The target was an ABM domain-containing protein from Leptospira.

Target sequence: MKQVGFFLPNDSIFKNSVPMIVVVSSYKVLEEKIEEFKKASQEMAKESTESEEGVLRLDVLQGDGDPGRFLFMEIYKNETARKQHLESPQFISWRRAVPEWFSQGSTSIQYIPVHIDFK

Starting nanobody binder (both chains numbered sequentially): QVQLVESGGGLVQAGGSLRLSCAASGFTGSINEVHWYRQAPGKEREWVAAIILSSGITHYADSVKGRFTISRDNAKNTVYLQMNSLKPEDTAVYYCNVLGEVSPYRDEDYWGQGTQVTVSS

Here is the predicted structure of the unmutated complex.
């Protein structure tokens, strides 16, 4: 095995690693809209992971004792993939419907992963 | 603090035109999306149109397609809804909803207070 060693101690290797982007989004949904929100979110999540190579994961979680509380765990290949997701037909369809179902404003916070396992 | 102000509503005859504005302030970073909704008396709020600001891609509800055009002015941080060929059925309070960055790596959405559009026969 012969590798031409261009692994420099400078930033060439570490800068060229395009980090995955993790977004944690939180929603509080009106009680009478919980079932609609679940269905719309499941459809959007399924379509996104099936049709967008850059959407590595999109988990929809519901509070176990707070059924109107939802948390999305979103993992994108990179920033470009996240921007493409935000422009996708299924995300736009979801985004047009859900703001009227929120009882509070939504929040999305971006993270850089320290460790992620895909099983 | 984030503020959204809709303006440009008013009373107009059927077949007329109005241009609504959604002016946003207080976002510290990029605005991602602007959506227009409307609510007629006694009815649920319905979606009208959207613009994705990174790409300029626009979407419209079937009931307004071909009559309404959404556009933006990046210099003024303002999104417009040009409404042509107005019908009495377009009578409603029009709201904008803006999704954008409010602090580093944090996005939130906000609603404006609305502007009244009344279309008379």
């Amino acid at each position: 095995m012969k590798q031409v060693g261009f692994f420099l101690p400078n930033d060439s290797i570490f800068k060229n690693s395009v980090p995955m982007i993790v977004v944690v989004s939180s929603y509080k949904v009106l009680e009478e809209k919980i079932e609609e929100f679940k269905k719309a979110s499941q459809e959007m999540a399924k379509e996104s992971t099936e049709s967008e190579e850059g959407v590595l994961r999109l988990d929809v979680l519901q509070g176990d004792g707070d059924p109107g509380r939802f948390l999305f765990m979103e993992i994108y290949k990179n920033e470009t993939a996240r921007k493409q997701h935000l422009e996708s037909p299924q995300f736009i369809s979801w985004r047009r419907a859900v703001p009227e179902w929120f009882s509070q404003g939504s929040t999305s916070i971006q993270y850089i992963p320290v460790h992620i396992d895909f099983k | 603090q984030v503020q959204l102000v809709e303006s440009g509503g008013g009373l107009v005859q059927a077949g007329g035109s109005l241009r609504l504005s959604c002016a946003a302030s207080g976002f510290t970073g990029s605005i991602n999306e602007v959506h227009w909704y409307r609510q007629a008396p006694g009815k649920e709020r319905e979606w009208v149109a959207a613009i994705i600001l990174s790409s300029g891609i626009t979407h419209y509800a079937d009931s307004v397609k071909g009559r309404f055009t959404i556009s933006r002015d990046n210099a003024k941080n303002t999104v417009y809804l040009q409404m042509n060929s107005l019908k009495p059925e377009d009578t409603a309070v029009y709201y904008c909803n803006v999704l954008g960055e409010v602090s580093p790596y944090r996005d939130e959405d906000y609603w404006g207070q609305g502007t009244q559009v009344t279309v008379s026969s």

All structures and binding effects were predictions from modelled interfaces, not measurements.

## Variant 1: N97R, Y105F, R106Q

In the starting binder, the first reference, N97 hydrogen-bonded to target R95. In the same loop, CDR3, Y105 paired backbones with target Q110, and R106 rested against target T107 and I109. Together the edits were predicted to reduce affinity sharply. No reliable pose emerged, leaving the cause open.

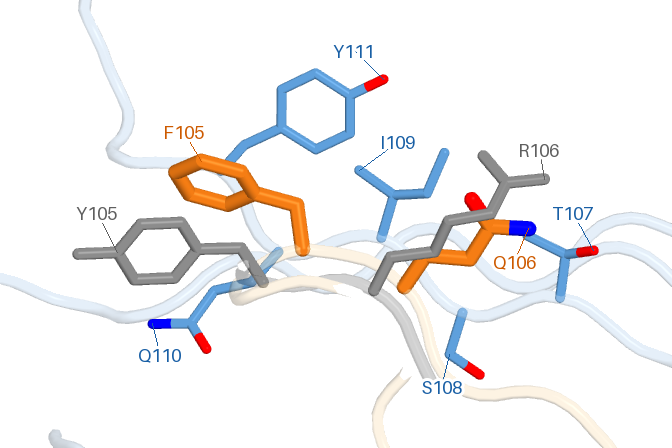
Y105F and R106Q overlaid on the earlier pose near target T107, I109 and Q110, with old side chains gray, new ones orange and target residues blue. The close-ups each come from a single predicted structure, whose polar contacts are dashed; a bond that most other predictions lack is treated as absent in the text.

## Variant 2: E108W

Binder E108, in CDR3, lay against target T107. The computed effect of tryptophan was unfavorable. Its placement was uncertain, but the large ring may have been hard to accommodate.

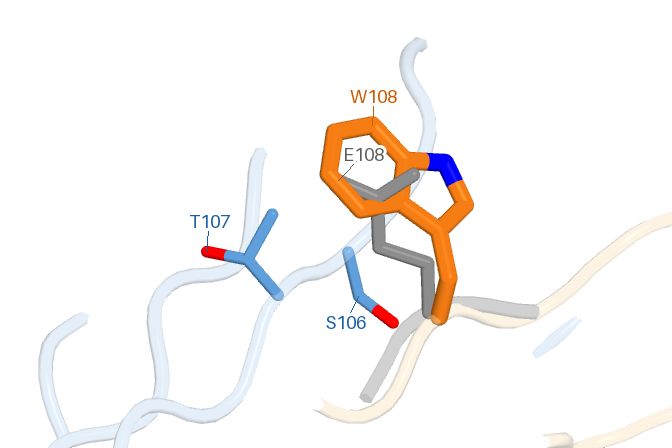
E108W beside target S106 and T107.

## Variant 3: N97R, Y105F, E108Y

These binder residues contacted target R95, Q110 and T107, respectively. The edits were predicted to destabilize the complex severely. No dependable pose resulted, though arginine facing target R95 could have caused repulsion.

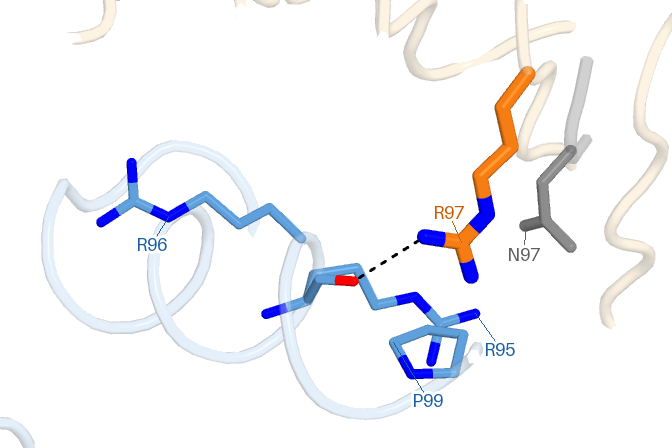
N97R near target R95, R96 and P99.

## Variant 4: E33R, I52T, S55D, Y105W

Binder E33, in CDR1, formed a salt bridge with target R95. In CDR2, I52 contacted target E87 and I92, and S55 grazed E87, while Y105 met target Q110. Relative to the reference, the modelled association weakened greatly. The pose was unresolved, but R33 and D55 each plausibly faced a like charge.

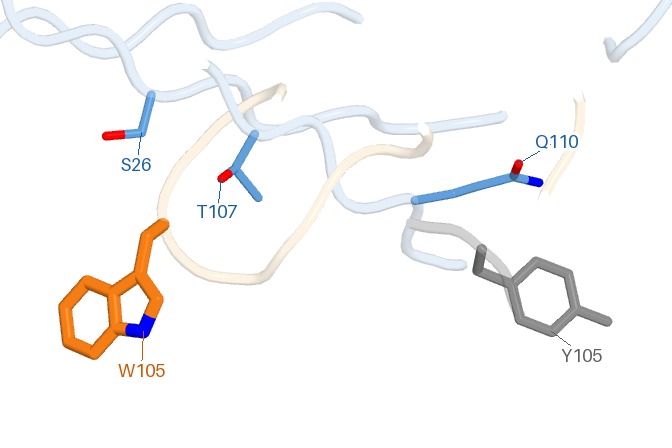
Y105W overlaid on the earlier pose near target T107 and Q110.

## Variant 5: D109M

Binder D109, in CDR3, hydrogen-bonded to target S106. According to the model, methionine likely enhanced binding greatly. It nestled against target R95, P99 and F102 and paired backbones with S106. A flexible, nonpolar side chain probably suited this hydrophobic patch better than a carboxylate. This variant became the reference.

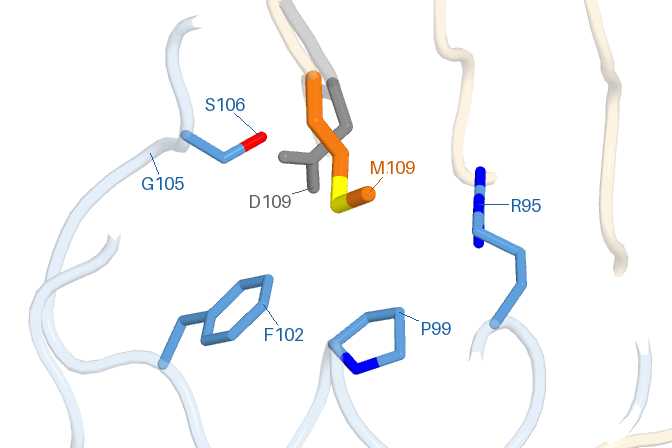
D109M among target R95, P99, F102 and S106.

## Variant 6: I52Q, S54G, S55T, D107N

Binder I52 and S54 now only brushed target E87, while S55 hydrogen-bonded to it. Binder D107 bridged to target R82 and paired backbones with target S108. The edited binder was expected to grip less firmly. Q52 bonded to the target's L86 backbone, but the E87 hydrogen bond and R82 salt bridge disappeared, and binder E44 approached target E100. Those losses or that repulsion might have been responsible.

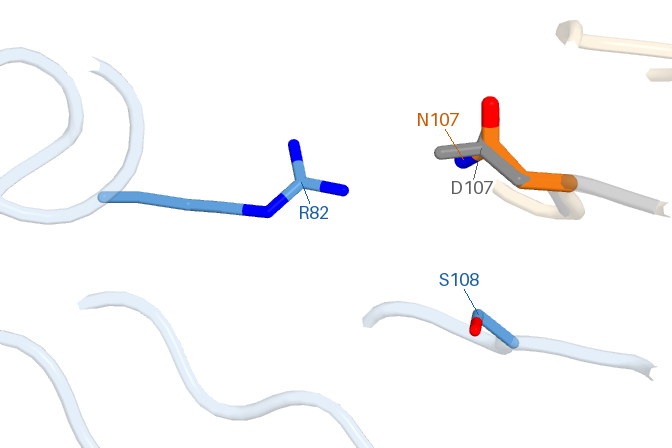
D107N with target R82 and S108.

## Variant 7: Y105G, R106I, D107S

These binder residues ran along the target strand from T107 to Q110, with D107 also reaching target R82. The combination was roughly neutral for predicted affinity, and the reference stayed. The salt bridge vanished, yet G105 and S107 kept their backbone bonds, suggesting that main-chain pairing mattered more here than side chains.

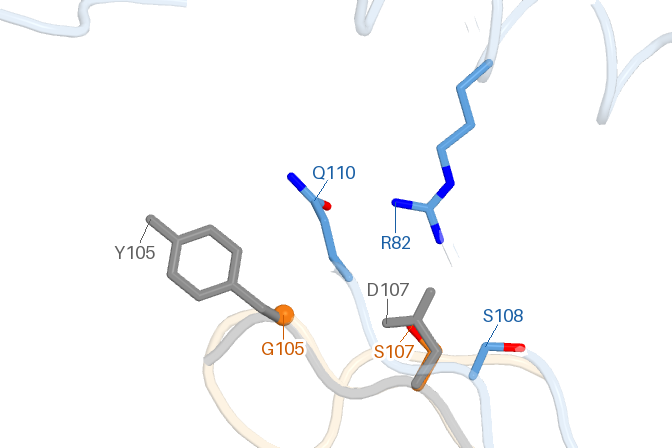
D107S and Y105G with target R82, S108 and Q110.

## Variant 8: E33R, S54P, Y105F, M109F

Binder E33 bridged to target R95, S54 grazed E87, Y105 met Q110, and M109 occupied the hydrophobic patch. The computed effect on binding was strongly unfavorable. Without a trustworthy pose, repulsion between binder R33 and target R95 was only one possible cause.

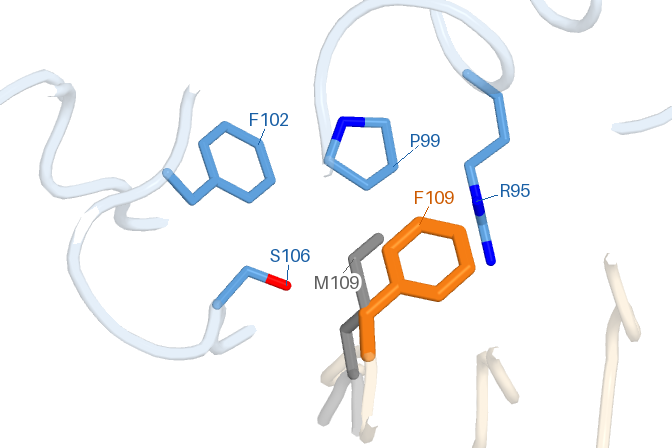
M109F overlaid on the earlier pose near target R95, P99 and F102.

## Variant 9: S55D, R106K, D107S, E108L

Binder S55 hydrogen-bonded to target E87, D107 bridged to target R82, and R106 and E108 bordered target T107. The edits destabilized the modelled complex. K106 and L108 both contacted T107, but the salt bridge was gone and D55 sat near E87. Replacing a hydrogen bond with repulsion probably contributed.

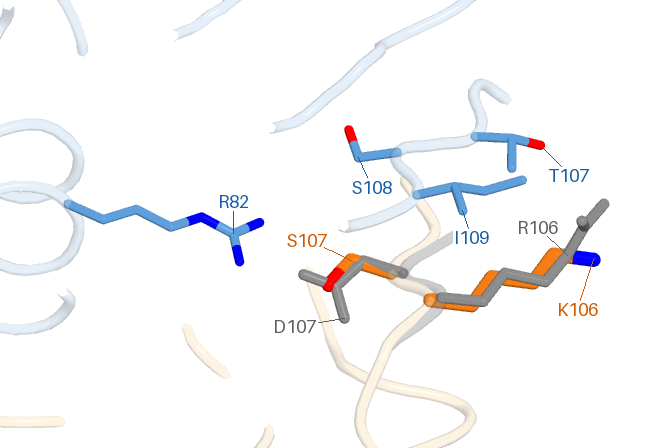
D107S and R106K with target R82, T107, S108 and I109.

## Variant 10: E33V, R106L, E108S

Binder E33 bridged to target R95, R106 lay on target T107 and I109, and E108 skimmed target S106 and T107. Relative to the reference, the predicted association strengthened. The pose shifted: V33 met target E87, L106 retained the strand contacts, and binder S108 bonded to the target's S106 backbone. The CDR3 edits may have offset the lost salt bridge, though none was tested alone. This became the reference.

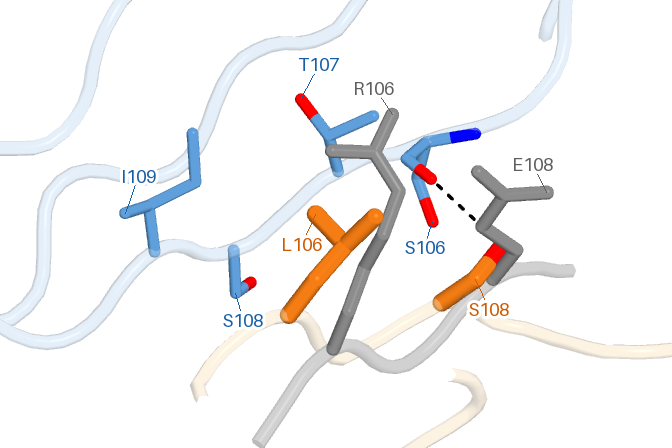
R106L and E108S beside target S106, T107 and I109.

## Variant 11: G29R, I31Y, D107N

Binder G29 and I31, in CDR1, had no lasting target contacts, while D107 bridged to target R82. By the model's account, the edits likely diminished binding greatly. R29 gained a salt bridge with target E79 and Y31 brushed target F6. However, the R82 bridge went, as did binder L106's contact with target I109 and M109's bond to target S106. Disturbance of CDR3 may have outweighed the gains.

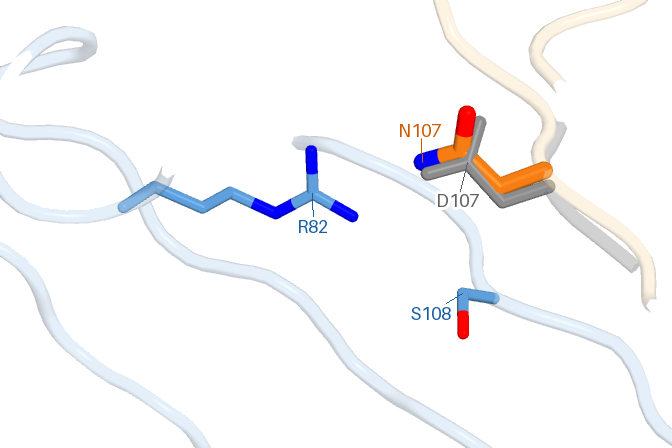
D107N near target R82 and S108.

## Variant 12: V33D

Binder V33 rested against target E87. Aspartate yielded a binder predicted to grip more firmly. The pose shifted again, D33 restored the salt bridge with target R95, and binder H35 and Y37 engaged target R96. Charge complementarity was the likely reason, and this variant became the reference.

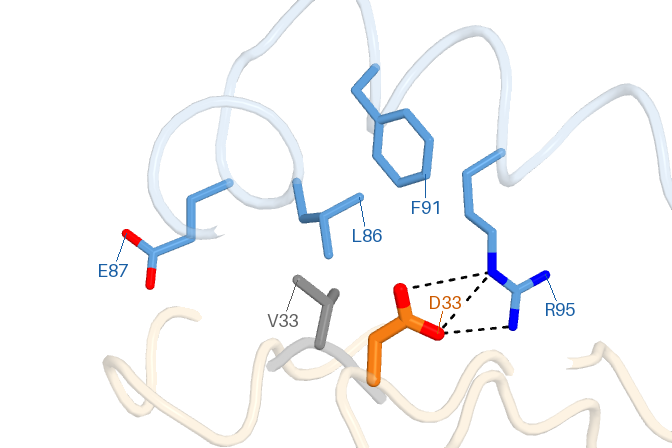
V33D among target L86, E87, F91 and R95.

## Variant 13: N97G, L99Q, L106F, D107A

Binder N97 hydrogen-bonded to target R95, L99 covered target F91 and R95, and L106 and D107 lined the target strand. The combination greatly reduced computed affinity. G97 lost contact and Q99 left F91. In the shifted pose, A107 paired with target S106 instead of S108, and binder Y105 released target Q110. The strand pairing had apparently slipped out of register.

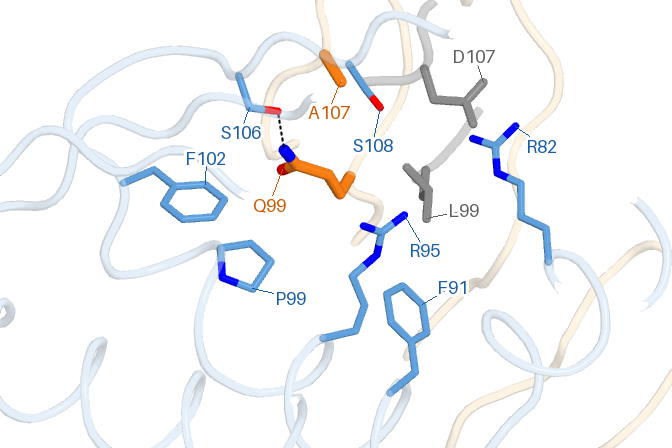
L99Q and D107A near target R82, F91, R95, S106 and S108.

## Variant 14: S103A, Y105G, D107S, S108G

Binder S103 had no stable contact, Y105 and D107 paired with the target strand, D107 bridged to target R82, and S108 bonded to target S106. The predicted effect was favorable. The strand pairing survived without the salt bridge, and binder M109 additionally reached target V98. Smaller residues may have let the loop settle, although no single edit could be credited. This became the reference.

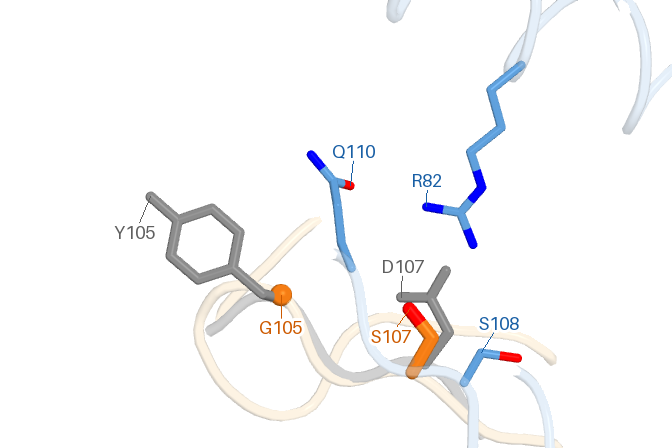
D107S and Y105G near target R82, S108 and Q110.

## Variant 15: N97E

Binder N97 hydrogen-bonded to target R95 and touched P99. Glutamate was predicted to destabilize the complex. It formed a salt bridge with R95, but the original hydrogen bonds were lost and binder M109 left target V98. The shorter, neutral amide probably fitted better.

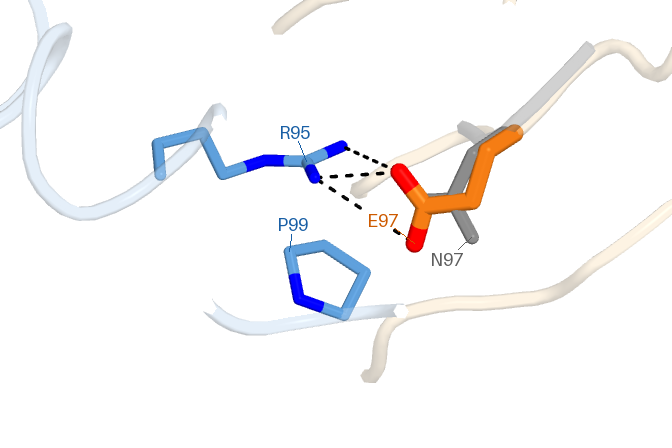
N97E with target R95 and P99.

## Variant 16: D33Y, H35D, S55R, M109Q

Binder D33 and H35 flanked target R95, S55 grazed E87, and M109 filled the hydrophobic patch. Against the reference, the computed association weakened markedly. D35 and R55 made salt bridges with target R95 and E87, and Y33 spread over target F91 and I92. Yet Q109 retained only F102 of the patch, a loss that plausibly outweighed those gains.

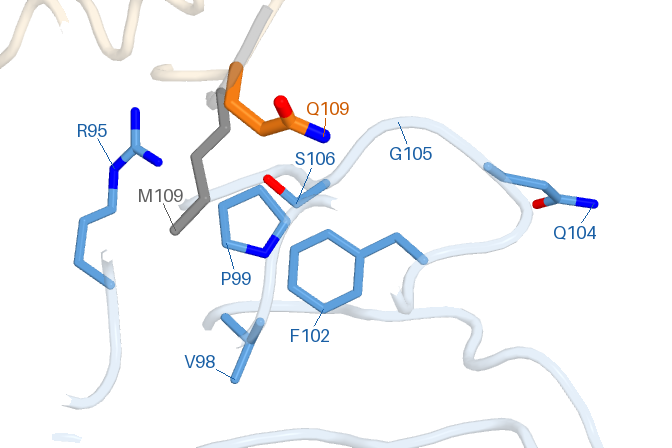
M109Q near target R95, V98, F102 and S106.

## Variant 17: N97M, V98G, L99R

Binder N97, V98 and L99 all met target R95, with L99 also covering F91. The model indicated that binding likely fell steeply. M97 lacked the hydrogen bonds, G98 lost contact, and R99, despite bonding to target S108, sat near target R82 and R95. Repulsion and lost hydrogen bonds probably both contributed.

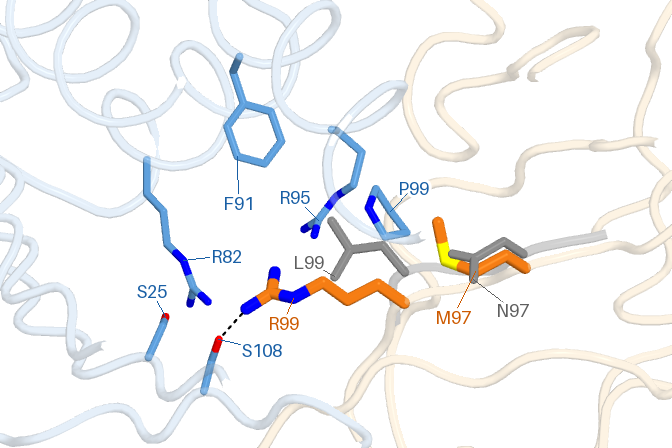
L99R and N97M near target R82, F91, R95 and P99.

## Variant 18: L106H

Binder L106 leaned on target I109. With histidine, the binder was expected to grip about as firmly, so the reference stayed. H106 kept the same contact, suggesting a tolerant position.

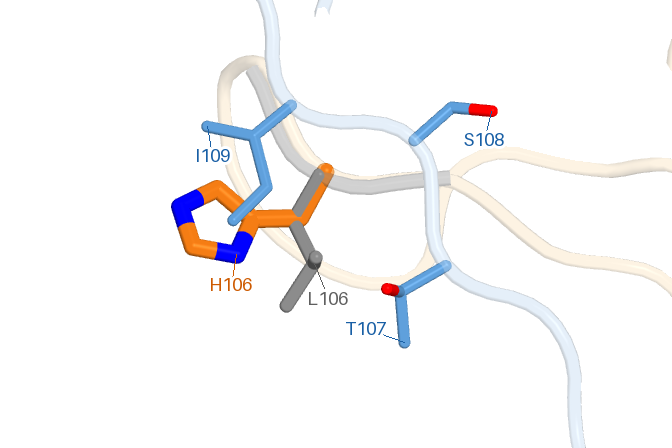
L106H beside target T107, S108 and I109.

## What the predictions favor

Variant 14 was the best overall, with a confidently modelled interface and far stronger predicted binding than the start. It carried E33D, S103A, Y105G, R106L, D107S, E108G and D109M.

Final sequence: QVQLVESGGGLVQAGGSLRLSCAASGFTGSINDVHWYRQAPGKEREWVAAIILSSGITHYADSVKGRFTISRDNAKNTVYLQMNSLKPEDTAVYYCNVLGEVAPGLSGMYWGQGTQVTVSS

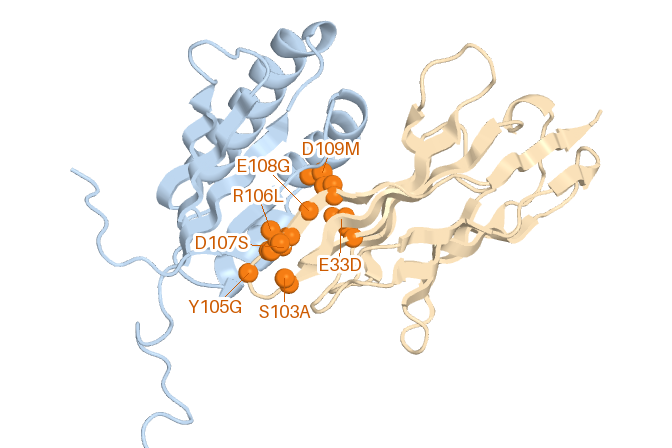
The final complex, with the target pale blue, the binder pale orange and side chains differing from the start as orange spheres.

The predictions favored methionine at binder position 109, against target W94, R95, V98 and F102. Around target R95 they favored an acid at binder 33, asparagine at 97 and, less directly, leucine at 99. Framework Y37 and W47 against target R96, and W111 against P99 and E100, supported the interface but were never varied.

Along the target strand, backbone pairing from binder 105 and 107 seemed to matter most, and the R82 salt bridge was dispensable. Small residues served at binder 105, 107 and 108, while 106 accepted leucine or histidine.

The predictions argued against bulk at binder 108, polar side chains at 109, positive charges facing target R95 and acids facing target E87, though the charge warnings rested on combined edits. A new salt bridge generally did not repay disturbed packing or hydrogen bonds nearby.